Antibody Fv design against cyanophycin synthase-like N-terminal domain-containing protein

The target is cyanophycin synthase-like N-terminal domain-containing protein: MLVLERIAVRADRISVLVRLAPGAPRRTDAALAARVVAAFPDLPRHACVNDRGSTFSAVMNDTPLPHLLEHLVISLMLRDDATPAHAVHVGTTEWLNEAEGLARVEVTYTDDLVALRALRDATAFLNDEGRE

The starting Fv, numbered sequentially along each chain (heavy H:, light L:, target residues unprefixed), is: VH: DVQLQESGPSLVKPSQTLSLTCSVTGDNIIINFGSWIRKFPGNRLEYMGFVLFTGRTGYNPSLKSRISITRDTSKNQYYLDLNSVTTEDTATYYCANEFNMYWGQGTLVTVSA VL: DIVLTQSPATLSVTPGNSVSLSCRASQSVRSKLHWYQQKSHESPRLLIKYASTRNSGIPSRFSGSGSGTDFTLSINSVETEDFGMYFCQQEYGSLTTFGGGTKLEIK

This is the structural model for those sequences.
Amino acid sequence: MLVLERIAVRADRISVLVRLAPGAPRRTDAALAARVVAAFPDLPRHACVNDRGSTFSAVMNDTPLPHLLEHLVISLMLRDDATPAHAVHVGTTEWLNEAEGLARVEVTYTDDLVALRALRDATAFLNDEGRE
Amino acid sequence: DVQLQESGPSLVKPSQTLSLTCSVTGDNIIINFGSWIRKFPGNRLEYMGFVLFTGRTGYNPSLKSRISITRDTSKNQYYLDLNSVTTEDTATYYCANEFNMYWGQGTLVTVSA
Amino acid sequence: DIVLTQSPATLSVTPGNSVSLSCRASQSVRSKLHWYQQKSHESPRLLIKYASTRNSGIPSRFSGSGSGTDFTLSINSVETEDFGMYFCQQEYGSLTTFGGGTKLEIK
């Protein structure tokens, strides 16, 4: 389960502190990734700086759960009709304290209402899928 | 858990300004994505508008600039002002947090001479 | 303005039977359509989000379907606690709108 502890909306980005509950998985696995891709078929093609390749597909089966959250927020913003068709969103995820399950996720946005709704919906999606 | 509570007058005279407060408790998420919705006596719901943490607002065009929604993040409150009310503004007023999709209990406001 | 038209306005049913409630949007809202229940003297309760996803704690007898402009809330084997008002809400535009509601009442 993911809990959002702090949300900051800046002029060009949203920054969120994400806490994973004790006992929640810290990382994705292939089963979760498959279920998520069924709902978000664009995810594997997201550009992503990682040590295995140039897209999210290279790491999506074994990456920090907050990193998956970042890409879900981007996917939801891109599918929103208020987002310009050529919009590019930049996201970052880092552990602040991996042992305690605390990460920072940041994404750029074009519309703060869209970004807030995307963050709400991505968090709810992961919490619902995590229960199954 | 998040709790929202509306407060303000239950009776307002025509032509006056209706002013309500929404108090949010129990939620540690600092972002207020607050909205006001009202239910008329015939059970029709009307979305009145929202205010974001950034201060950005969006208002229902039918309220013709009579509406103002503001916030005070230090108090975890947001506010509704509806100017120049008439008896047609008699309704139960709800505040809601759109981020958590929680609604307050609602407060009945009667506009009567 | 995206107009949501709910039908029927009133639906009378004997407990144990199943019903379907309709919500039609004046333009596509994709899947950004939610269903609420409101009983007398209570706040609206979220039942279904995004057309088909049941909210946490909602009984499995409630289900939603549809996309675009035509949406349905189905209640299998209506129970006595299910009577009340049902509203659809769209969240496609920056300003949301509600349907006029369907009253579910005992036959």

All structures and changes in binding described here come from computation, not measurement.

The first candidate replaces L with Y at position H:52 and Y with R at position L:50. If these go ahead, the reference, initially the starting design, is predicted to remain by far the better binder. In the reference, H:L52 rests against D112, L113 and L116, while L:Y50 hydrogen-bonds to R120 and D121. The candidate has no reliable pose. Tyrosine may crowd the first site and arginine may repel R120, but the effects cannot be separated.

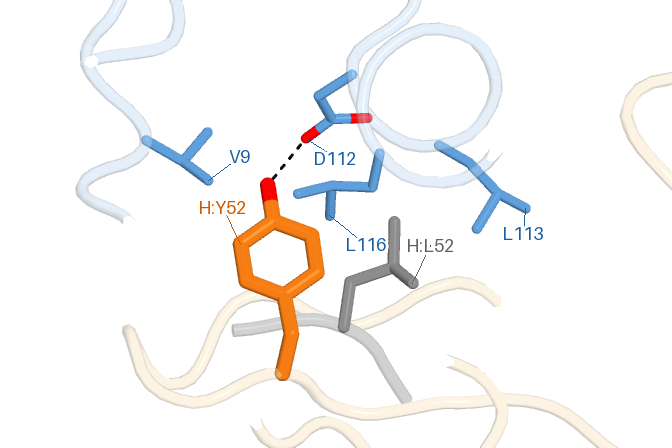
L to Y at position H:52 near V9, D112, L113 and L116, with the old side chain gray, the new one orange and target residues blue. Each close-up shows one of several predicted models, with close polar atoms joined by dashes; the description keeps to bonds found in a majority of the models.

What is modeled next is F to V at position H:33, and it appears to impair binding. The CDR-H1 ring lies against L113, whereas valine only grazes L116. The shorter side chain probably leaves part of this hydrophobic helix face uncovered.

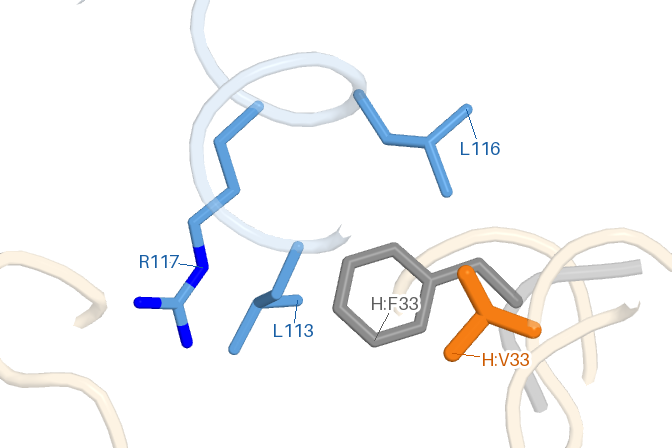
F to V at position H:33, with L113, L116 and R117.

Here F to E at position H:33 and F to I at position H:99 sharply lower predicted binding. H:F33 covers L113, and H:F99 in CDR-H3 sits among L4, I7, L119 and R120. The new complex cannot be placed with confidence. Removing both rings and bringing a charge to a largely nonpolar surface is a plausible cause.

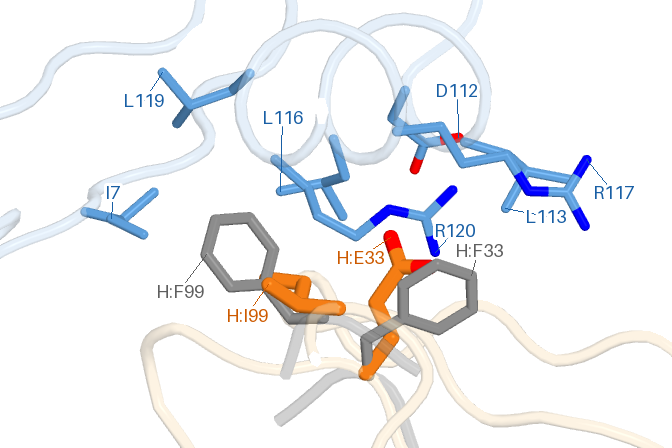
F to E at position H:33 and F to I at position H:99, overlaid on the reference pose, with I7, L113, L119 and R120.

The expected effect on affinity of I to V at position H:31 with L to D at position H:52 is strongly detrimental. H:I31 has no stable target contact, while H:L52 touches D112, L113 and L116. With no trustworthy pose, the explanation is tentative: aspartate would give up hydrophobic packing and put a negative charge beside D112.

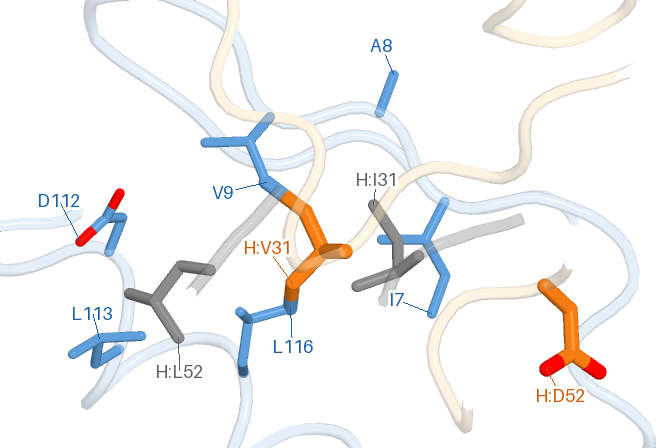
I to V at position H:31 and L to D at position H:52, with I7, V9, D112, L113 and L116.

The candidate carrying N to L at position H:32 and M to F at position H:101 is predicted to outperform the reference. H:N32 makes no lasting contact, but leucine reaches I7 on a target strand. H:F101 lies against R120 as methionine does, and H:F99 gains contact with L116. Broader hydrophobic coverage likely helps, though neither replacement can be credited alone. Both carry forward in the new reference.

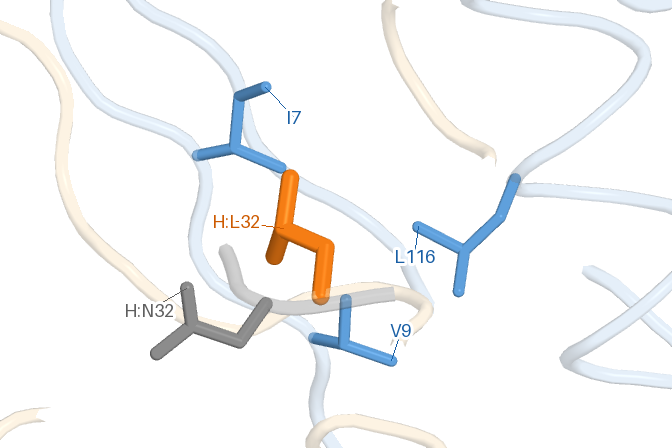
N to L at position H:32, with I7, V9 and L116.

If N to R at position H:28 and L to W at position H:32 go ahead, the reference is expected to remain the better binder. H:N28 brushes L4 and H:L32 meets I7, but neither new residue holds a contact. H:I29 picks up I7, while L:E91 loses its backbone hydrogen bond to R117. Tryptophan may be too large for the space leucine fills.

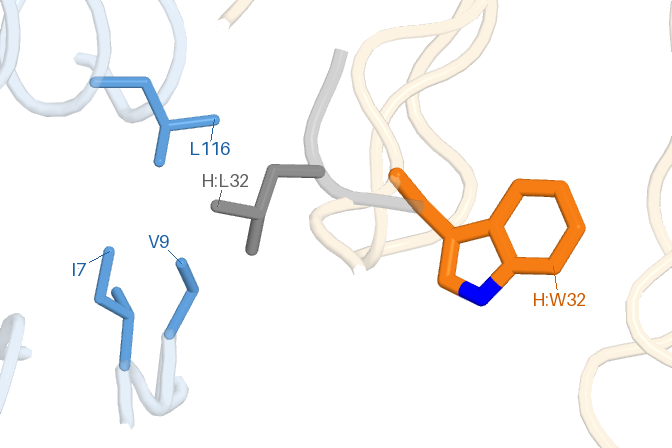
L to W at position H:32, with I7, V9 and L116.

Modeled on its own, F to E at position H:99 appears to impair binding severely. The ring touches L4, I7, L116, L119 and R120, and glutamate keeps only R120, without a salt bridge. H:F101 also loses R120. New contacts from H:I30 to R6 and H:F33 to L116 do not compensate, which suggests that this site needs nonpolar bulk despite the nearby arginine.

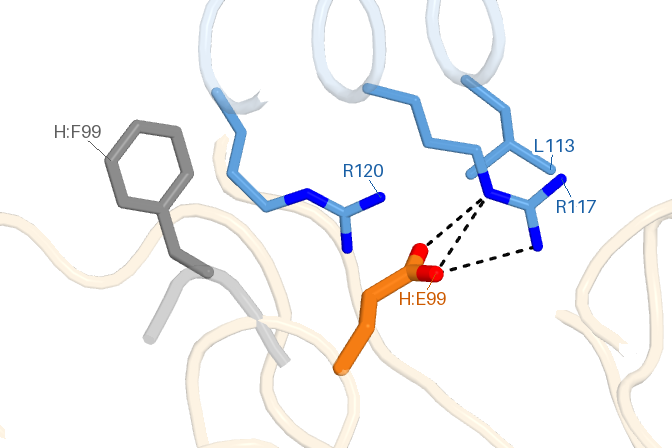
F to E at position H:99, with the old binder overlaid on the new pose beside L113, R117 and R120.

Here E to K at position L:91 and S to D at position L:94 keep predicted binding about steady, and the reference stays. L:E91 forms salt bridges with R117 and R120. Lysine loses both and brings its charge close to R120, though it packs there and makes a backbone hydrogen bond. Where serine barely reaches, L:D94 touches L113 and pairs with R117, possibly offsetting the loss. Elsewhere, L:R30 loses its bonds to R79 and D81, H:F101 leaves R120, and L:S31 meets R131.

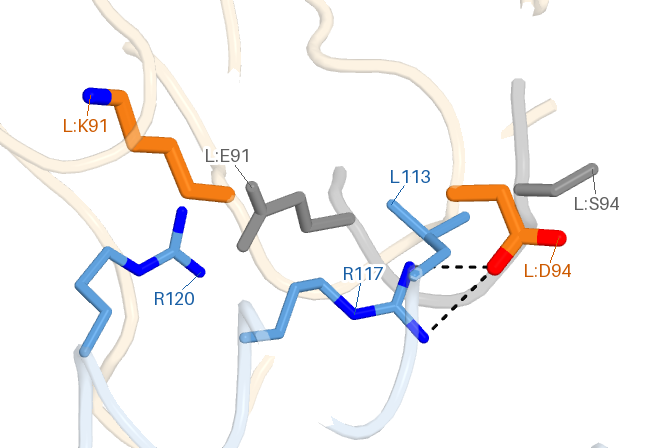
E to K at position L:91 and S to D at position L:94, with L113, R117 and R120.

The computed effect of K to H at position L:32 with K to M at position L:49 is strongly detrimental to affinity. Histidine loses the salt bridge to D80. Framework residue L:K49 only skims A124 and D128 in this reference, and methionine skims A124. The H:T54 contact with V9 and the L:E91 backbone bond to R117 also disappear. Losing positive charge opposite target aspartates is a likely cause.

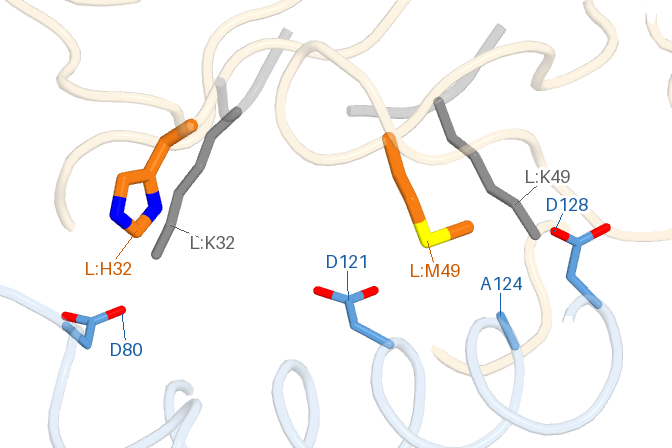
K to H at position L:32 and K to M at position L:49, with D80, D121, A124 and D128.

The candidate carrying F to I at position H:53 outperforms the reference in predicted binding. Phenylalanine hardly touches V9, whereas isoleucine settles against it. The branched side chain seems to fit this strand better than the larger, flat ring. This candidate becomes the reference.

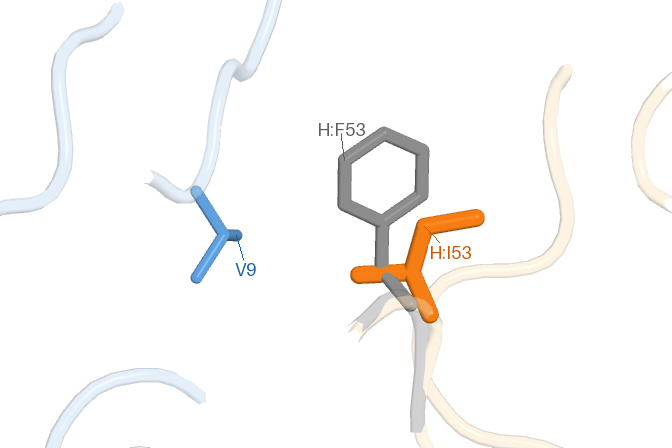
F to I at position H:53, with V9.

If F to L at position H:50 and T to N at position H:54 go ahead, the reference is predicted to be much the better binder. Leucine loses the ring's light touch on L113. Asparagine keeps threonine's V9 contact and hydrogen bond to D112, but no longer packs against D112. H:F99 loses L116, while H:F33 gains it and H:I30 reaches I7. These modest shifts do not explain so large a drop.

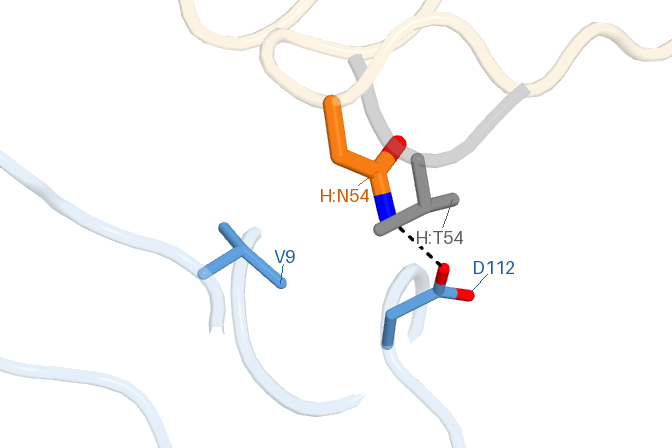
T to N at position H:54, with V9 and D112.

What is modeled in this case is T to N at position H:54 with Y to K at position L:50, and binding appears largely unaffected, so the reference stays. Asparagine again holds V9 and the D112 hydrogen bond. Lysine remains against D121 but lacks tyrosine's hydrogen bonds to R120 and D121, and some heavy-chain packing on L116 and R117 is lost. The tolerance of asparagine here points to H:50 as the previous candidate's problem, without proving it.

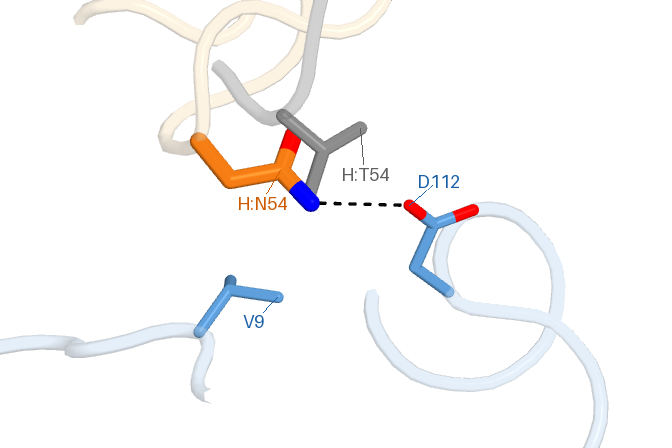
T to N at position H:54 in this candidate, with V9 and D112.

Here E to D at position L:91 keeps computed binding roughly steady and is not retained. The shorter acid stops packing against R117 but preserves the backbone hydrogen bond to it and the salt bridge with R120, which may suffice. The salt bridges from L:R30 to D81 and L:K32 to D80 also vanish, so loss of the D80 bridge alone may not explain the earlier drop with L:H32 and L:M49.

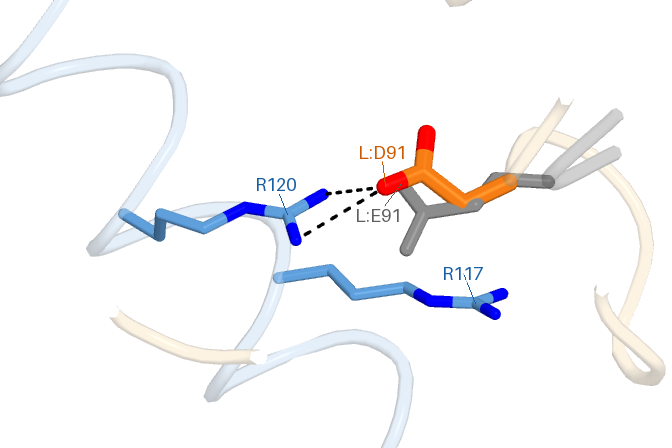
E to D at position L:91, with R117 and R120.

The predicted effect on affinity of L to K at position H:52 with F to L at position H:101 is highly detrimental. In the reference, H:L52 contacts D112, L113 and L116, and H:F101 contacts R120. No dependable pose emerges. Lysine might seem a partner for D112, but probably suits the neighboring leucines poorly. Aromatic, acidic and basic replacements at H:52 all accompany large losses, though always alongside another change.

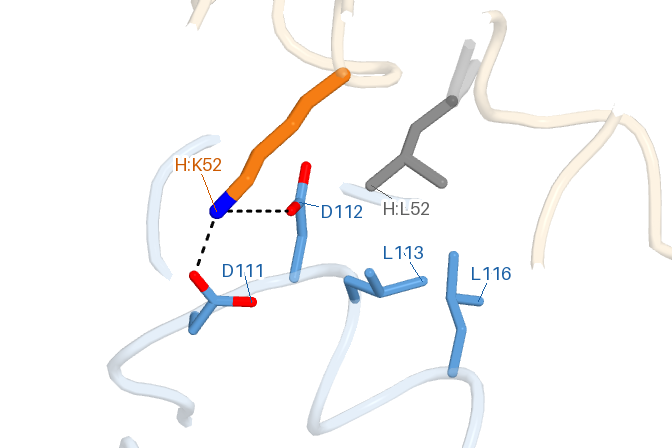
L to K at position H:52, with D111, D112, L113 and L116.

The candidate carrying G to A at position L:93 about matches the reference in modeled binding and is not kept. The backbone hydrogen bond to R117 persists, and L:S94 adds another. CDR-L3 seems to accommodate the methyl group without benefiting from it.

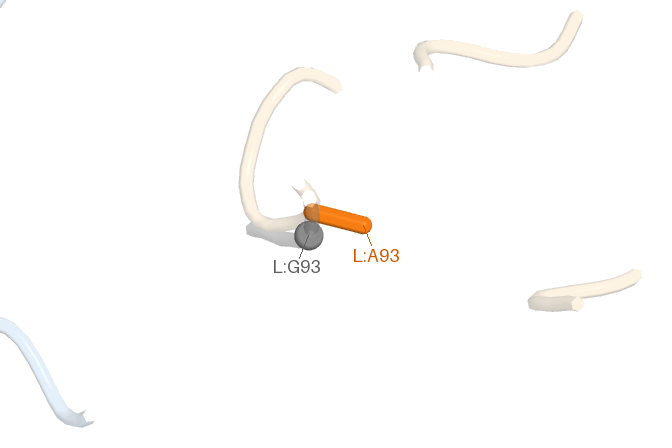
G to A at position L:93, with no target residue near enough to draw.

If T to D at position L:96 goes ahead, the reference is expected to be roughly matched, so it stands. Threonine has no persistent contact, while aspartate forms a salt bridge with R117. However, L:E91 now lies close to the like-charged D121. That repulsion, or the cost of stripping water from the new charge, may cancel the gain.

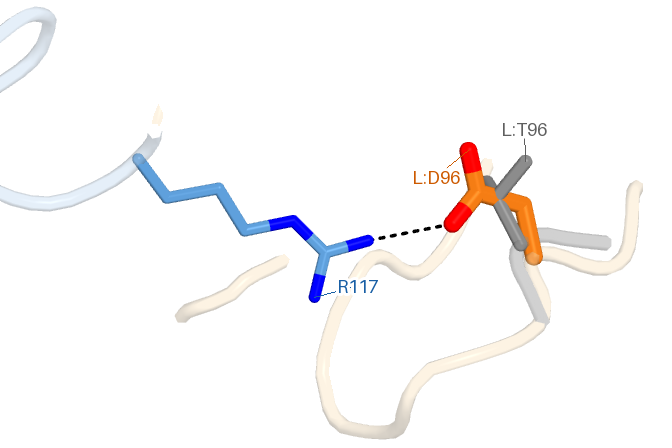
T to D at position L:96, with R117.

The best design overall carries N to L at position H:32, F to I at position H:53 and M to F at position H:101. It has a confidently modeled interface and is predicted to bind far better than the start: VH: DVQLQESGPSLVKPSQTLSLTCSVTGDNIIILFGSWIRKFPGNRLEYMGFVLITGRTGYNPSLKSRISITRDTSKNQYYLDLNSVTTEDTATYYCANEFNFYWGQGTLVTVSA VL: DIVLTQSPATLSVTPGNSVSLSCRASQSVRSKLHWYQQKSHESPRLLIKYASTRNSGIPSRFSGSGSGTDFTLSINSVETEDFGMYFCQQEYGSLTTFGGGTKLEIK

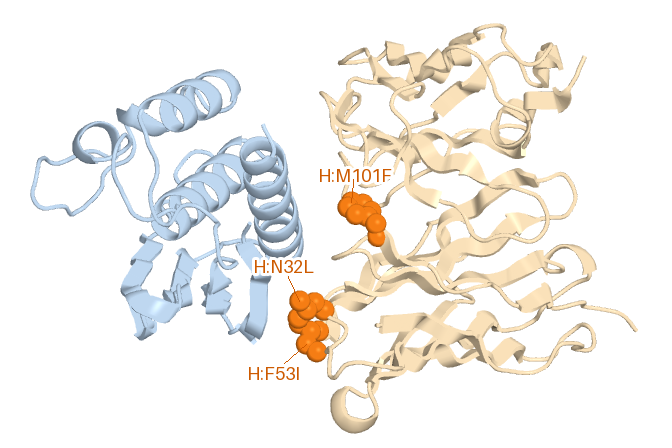
The final complex, with the target pale blue, the binder pale orange and side chains that differ from the start as orange spheres.

The predictions favor well-fitted hydrophobic side chains over the target's strand residues L4, I7 and V9 and helix residues L113, L116 and L119. That means phenylalanine at H:33 and H:99, probably also at H:50, leucine at H:32 and H:52, and isoleucine at H:53, with H:F101 against R120. Beside this patch, the favored design offers D112 a hydrogen bond from H:54 and pairs H:R56 with D111 and D112.

On the light chain, the predictions favor keeping the lysines at L:32 and L:49, facing D80 and D128, and an acid in CDR-L3 near R117 and R120. These polar contacts tolerate some rearrangement, and extra ones bring no clear predicted gain. The changes to avoid are charges in the hydrophobic patch, a small side chain at H:33 and, more tentatively, bulky aromatics where leucine fits.